The target was a cyclic nucleotide-binding domain-containing protein from an unclassified Ferrovum.

Target sequence: MTNFNFLVPPFDTLNMEQRRWVSASVDIEYYPEGEVVLSAEDKPNYLLMIIKGHVKHEEGGEISYIYGPDECFDARGIIAGQINGYFKTAEELIVYRIPKLTINKLIASNNEFGSLLFADLSNKLRAREERTSQRELH

Starting nanobody binder, numbered sequentially along the chain: EVQLVESGGGLVQPGGSLRLSCAASGGILSDMIMGWFRQAPGKEREFVAAIEGGSGSTAYADSVKGRFTISADNSKNTAYLQMNSLKPEDTAVYYCAKLNSTGADDWGQGTLVTVSS

In silico complex, binder last:
Amino acid sequence: MTNFNFLVPPFDTLNMEQRRWVSASVDIEYYPEGEVVLSAEDKPNYLLMIIKGHVKHEEGGEISYIYGPDECFDARGIIAGQINGYFKTAEELIVYRIPKLTINKLIASNNEFGSLLFADLSNKLRAREERTSQRELH
Amino acid sequence: EVQLVESGGGLVQPGGSLRLSCAASGGILSDMIMGWFRQAPGKEREFVAAIEGGSGSTAYADSVKGRFTISADNSKNTAYLQMNSLKPEDTAVYYCAKLNSTGADDWGQGTLVTVSS
């Protein structure tokens, strides 16, 4: 079976049946350093959880967030159906890929999972706003 | 601590085939993600292929897609790299390693593959 890390929110809210849905659908993928993994021209078919490497999310000519191991992207894209900016590897990247259909099924069957996935998106947007405000004061 | 031992390297002509083995001990292959990496003379070590031992899910570097196949035999606790249509550019020392959230660990000693006429 997969070694997917179910201890990381929001996946730590899943019951055994829901974890089985993830285990049955998840796979791994590799991206070389400097590759754009997702951009505004893509449709987000997967939520990606990083096994190894880091990914920079760039919007409006600035880095809005840097994703590392056990973090997922692009939760905004999955929820909203569109990607803003682009996600570029900072080094070799290996990820788990979770199909959008599996994520939608989890959201529909587990309110806590959906709420935590949305909360993670909100926190990252707030962090970007804080960095922008700090730069403007300088 | 997992111990990984590579074998199966050698000299082969361009267009030839070779199968590498990575035998694991001190850990269970079906509980890990195993990666093959290679380092050519004067170059940095680069990713080749990976397998999640339990699920059989695989990933490949673009330079080897369609030519190399990674597999696992969990009953033998061994991963394999079948290398077909070999090119001189594939000449390198090949290493296997366990992948985790902090990178690649438990590197083997490597096995030399030379592709030359």

All structures described here, and all gains, losses and ties in affinity, were computed rather than measured.

The first mutant combined S57G and T58K in the binder's CDR2, and predicted affinity decreased. S57 had rested against target D27 and hydrogen-bonded to the backbone of target I28, and glycine did neither. Position 58 only grazed target I28 as either residue, so the lost serine was the likelier cause, although neither swap was tested alone.

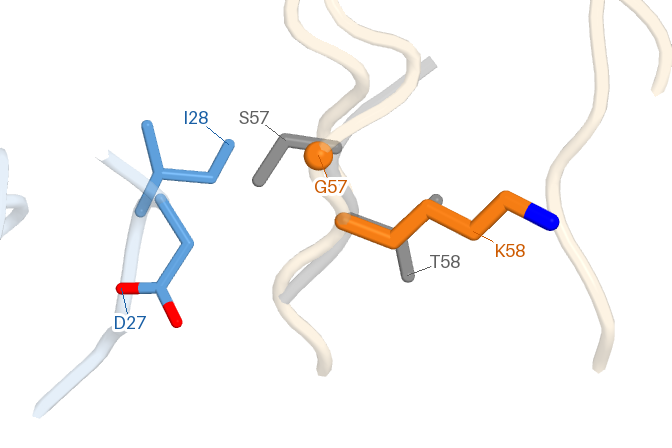
S57G and T58K are shown with target D27 and I28, with old side chains in gray, new ones in orange and target residues in blue. In every panel, a dashed line is a polar contact in that particular model; the description keeps to bonds found in a majority of the models.

S101E, in CDR3, was disfavored by the calculation. The serine had lightly brushed target I51 and P69. Glutamate made fuller contact with P69 but brought its negative charge close to target D70, and that repulsion probably outweighed the added packing.

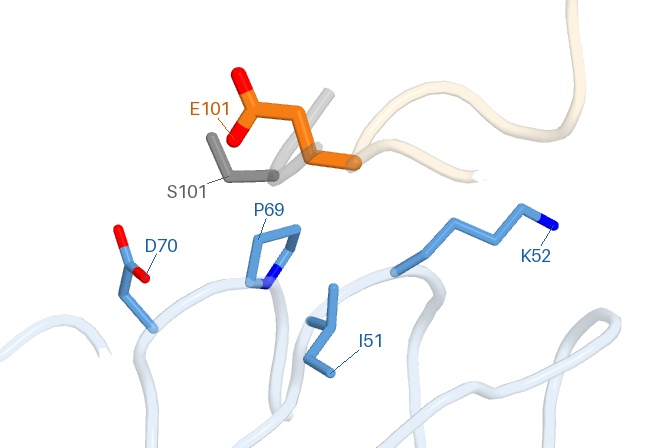
S101E is shown with target I51, K52, P69 and D70.

The CDR1 swap S30T left predicted affinity essentially unchanged. Serine and threonine both made only glancing contact with target N3, and the parent sequence was retained.

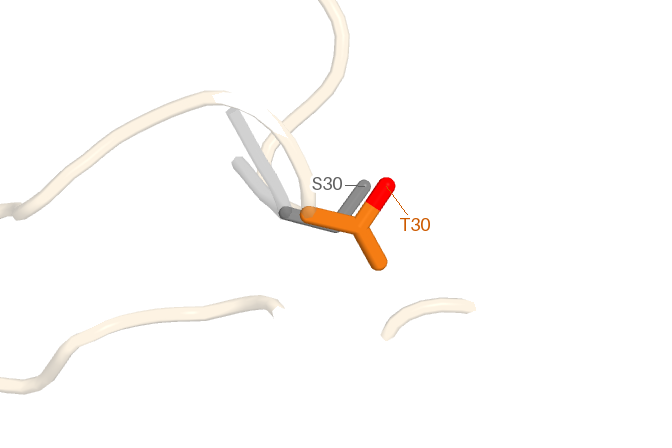
S30T is shown with no target residue near enough to draw.

At the next position, D31N was neutral in the calculation. Binder residue 31 hydrogen-bonded to target N3 through its backbone, and the bond survived removal of the side chain's charge.

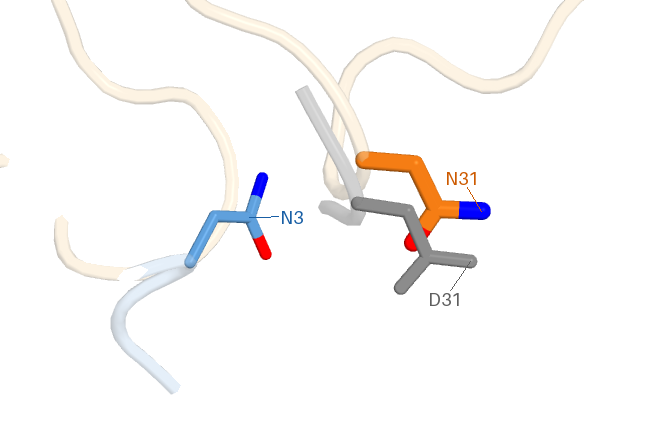
D31N is shown beside target N3.

M32L, also in CDR1, was expected neither to help nor to hurt. With either hydrophobic side chain, this residue scarcely reached target N3.

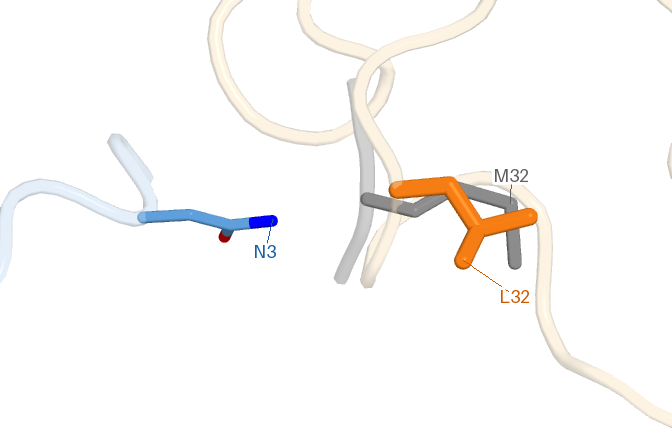
M32L is shown with target N3.

D31E made no appreciable difference to predicted affinity. The longer acid preserved the backbone hydrogen bond to target N3, as asparagine had. The starting design therefore remained the parent sequence.

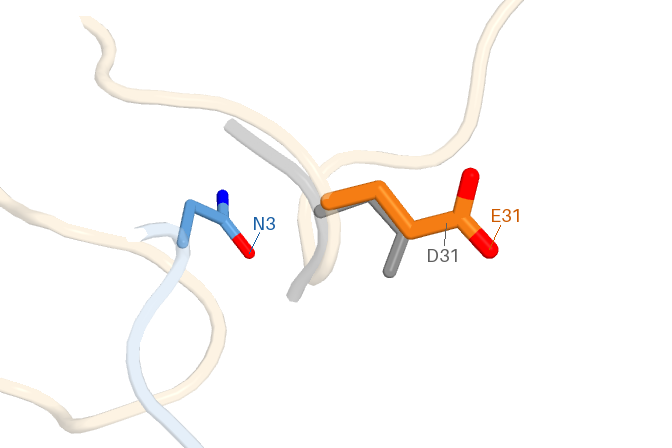
D31E is shown next to target N3.

With E52D, in CDR2, predicted affinity increased greatly. Glutamate had lain against target T2 and Y96, hydrogen-bonding to both and to the backbone of target N3. Aspartate kept these interactions and added packing and a further hydrogen bond with N3. Nearby, the backbones of binder S30 and M32 replaced that of D31 in bonding to N3, while a backbone bond between binder G54 and target M1 was lost. The same charge on a side chain one methylene shorter apparently let both loops fit more closely around the target's N-terminus. This mutant became the parent sequence.

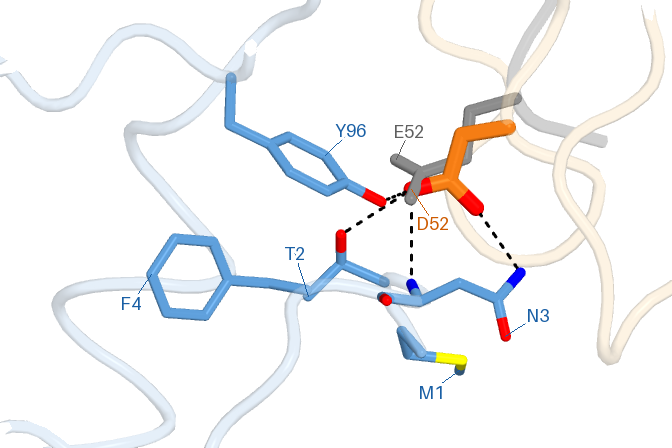
E52D is shown with target M1, T2, N3, F4 and Y96.

Together, the CDR2 swaps G54N and A59L were strongly disfavored by the calculation. In the parent sequence, G54 had skimmed target M1, T2 and N3, and A59 had sat against target I28 and E29. The mutant could not be placed reliably on the target, so its contacts were unknown. Crowding by a larger side chain was plausible at either site, but the two effects could not be separated.

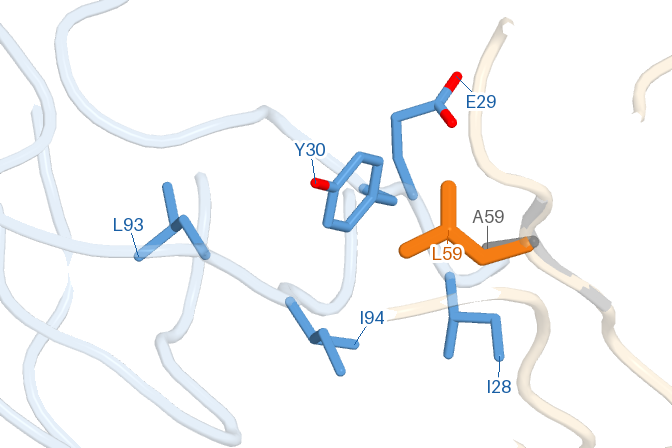
A59L is shown overlaid on the parent sequence's pose, with target I28, E29, Y30, L93 and I94.

Another CDR2 pair, G53H and T58P, left predicted affinity about level. The two positions stayed at the fringes of target N3 and I28, respectively. Binder I33 and A50 gained contact with target N3 and I94, respectively, and binder G54 recovered its bond to target M1, but binder D52 lost its packing against target Y96. Neither swap was kept.

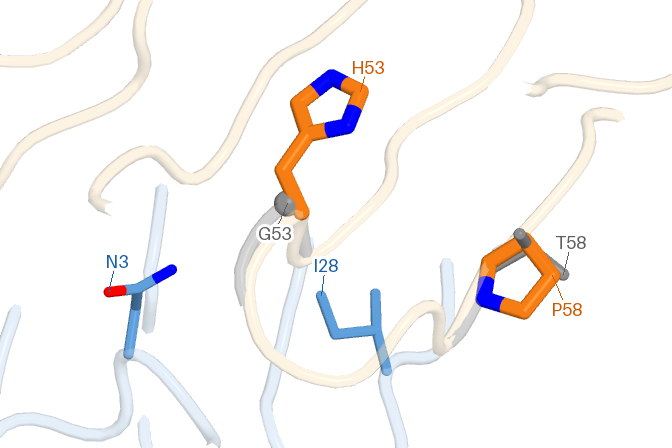
G53H and T58P are shown with target N3 and I28.

S57R in CDR2 with S101D in CDR3 had little net effect in the calculation, and the parent sequence stood. Arginine exchanged the serine's hydrogen bond to the backbone of target I28 for bonds to the backbone of target A24 and V26, while leaning on I28. Aspartate at 101 gave up the serine's contact with target P69 and found no stable partner. The arginine's new bonds may have compensated for what was lost.

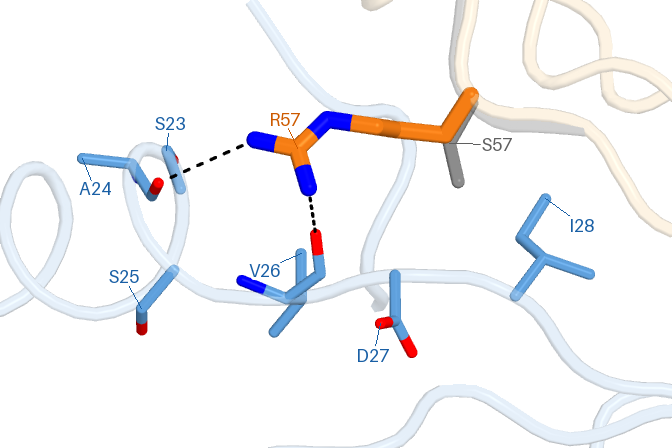
S57R is shown with target residues S23 through I28.

I33V, in CDR1, was expected to help. Isoleucine had contacted target I51 and Y96, whereas valine kept only I51, and binder L99 now settled against target I94. Removing a methyl group may have allowed the neighboring hydrophobic surfaces to meet more comfortably. The swap joined E52D in the parent sequence.

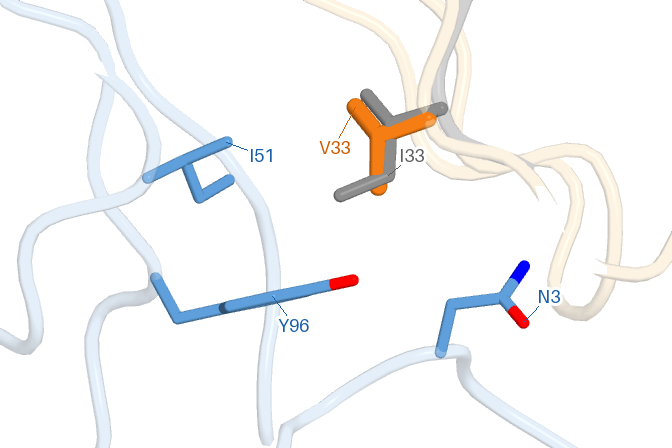
I33V is shown with target N3, I51 and Y96.

When I28T in the binder's CDR1 was paired with G53A in CDR2, predicted affinity increased. Binder residue 28 had no consistent target contact before or after, and residue 53 remained in marginal contact with target N3. The contacts did not explain the gain or reveal which swap produced it. Both were carried forward.

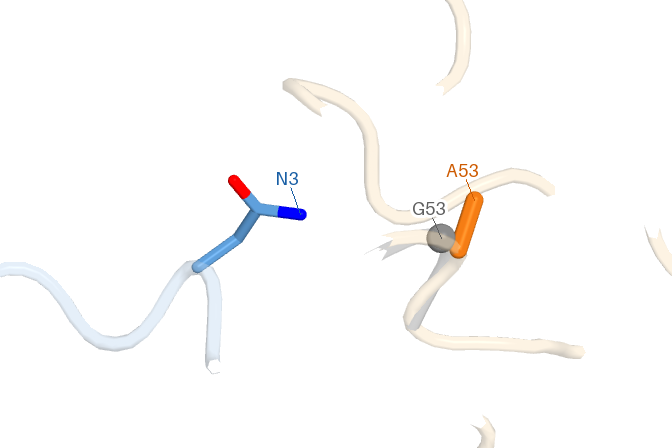
G53A is shown beside target N3.

The calculation was indifferent to S30I in CDR1, which was not kept. The hydrogen bond from this position to target N3 used the binder's backbone and persisted with isoleucine. Elsewhere, binder L99 shifted from target I94 to I51, and binder S101 gained a hydrogen bond to target D70.

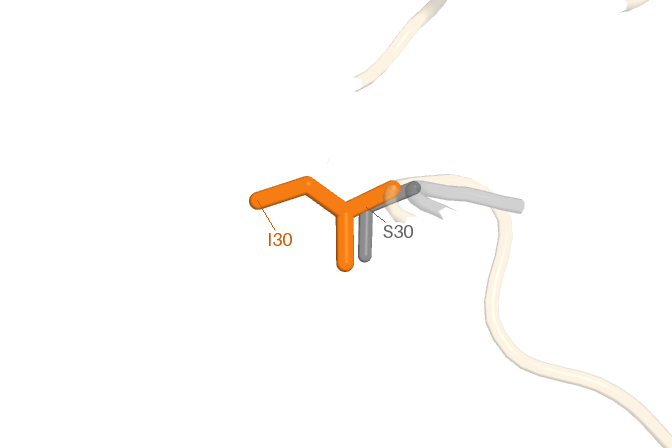
S30I is shown with no target residue close enough to include.

A50M, in CDR2, was expected to hurt. Alanine had hardly reached target I28, whereas methionine spread across target I28, E29, Y30 and I94. In the binder's framework, however, F37 lost contact with target K52, and F47 lost both its contact with target I94 and its backbone hydrogen bond to target E92. The added bulk seemed to prop the framework away from the target.

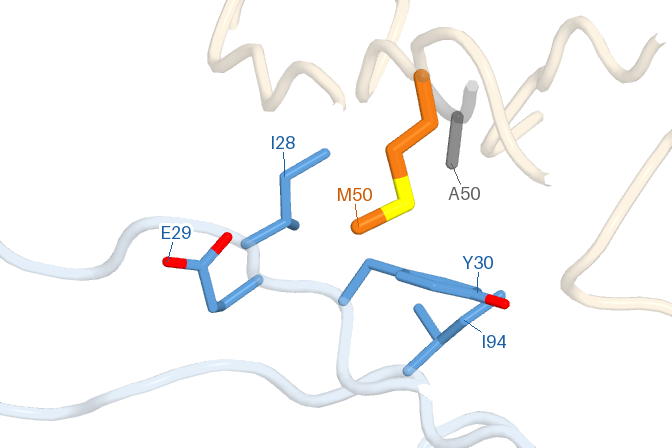
A50M is shown with target I28, E29, Y30 and I94.

Predicted affinity held steady with D31Y in CDR1. The aromatic residue, like the aspartate, only brushed target N3. Binder L99 again moved from target I94 to I51 and binder S101 bonded to target D70, without net benefit, so the parent sequence was retained.

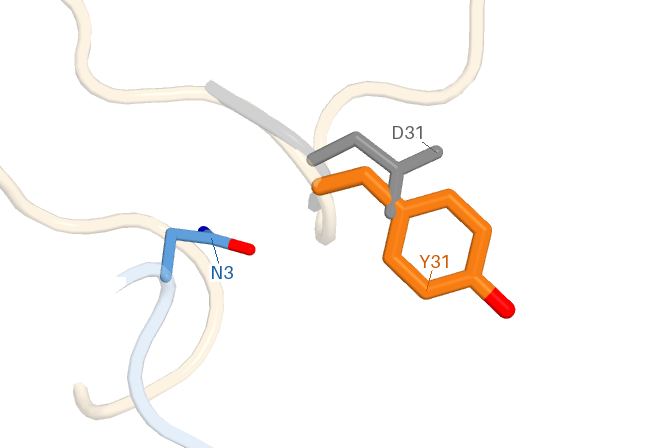
D31Y is shown with target N3.

D31S combined with S57M decreased predicted affinity. Position 31 remained peripheral to target N3. Methionine at 57 lay across target V26, D27, I28 and Y96 but lacked the serine's hydrogen bond to the target backbone, and binder F37 lost contact with target K52. Since position 31 had tolerated every earlier swap, S57M was the more likely cause.

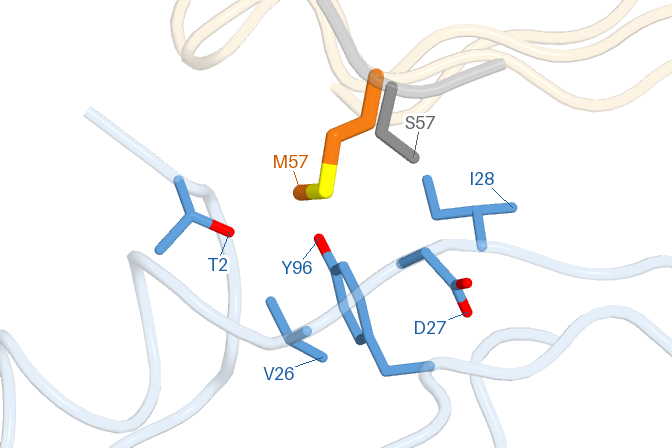
S57M is shown with target T2, V26, D27, I28 and Y96.

The best design overall carried I28T, I33V, E52D and G53A. Its interface was modelled with confidence, and its predicted affinity was far higher than that of the starting nanobody.

Final binder sequence: EVQLVESGGGLVQPGGSLRLSCAASGGTLSDMVMGWFRQAPGKEREFVAAIDAGSGSTAYADSVKGRFTISADNSKNTAYLQMNSLKPEDTAVYYCAKLNSTGADDWGQGTLVTVSS

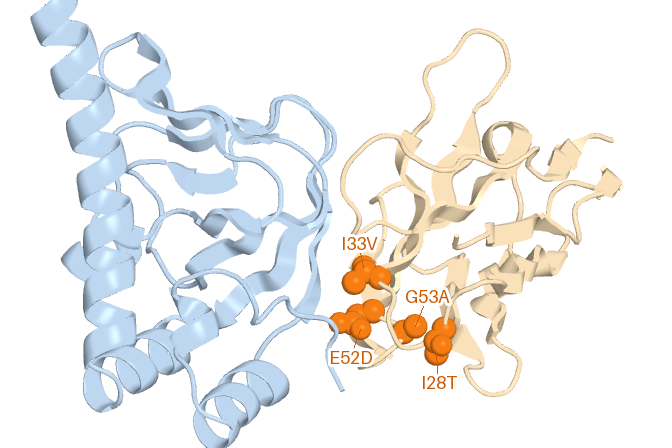
The final complex is shown with the target in pale blue, the binder in pale orange and the side chains that differ from the start as orange spheres.

Against this target, the predictions favored a short acidic side chain at binder position 52, where aspartate hydrogen-bonded to target T2, N3 and Y96. The binder's backbone completed this polar site, with S30 and M32 bonding to target N3 and G54 to target M1. Along the target's strands, the favored surface was largely hydrophobic: binder V33 met target I51, A59 met I28 and E29, L99 met I94, and the aromatic F47 met Y30 and I94. Target K52 lay against binder F37 and formed a salt bridge with binder D105, although F37, F47, L99 and D105 were never varied. Binder position 57 appeared to need a side chain able to hydrogen-bond to the target backbone, and T28 and A53 were favored as a pair.

Binder positions 30 to 32, which acted mainly through their backbone, tolerated every side chain tried. The predictions argued against a bulky residue at 50, glutamate at 101 near target D70, and enlarging 54 and 59 together. At positions 33, 50 and 52, they preferred the smaller of the side chains compared, even where the larger one touched more of the target.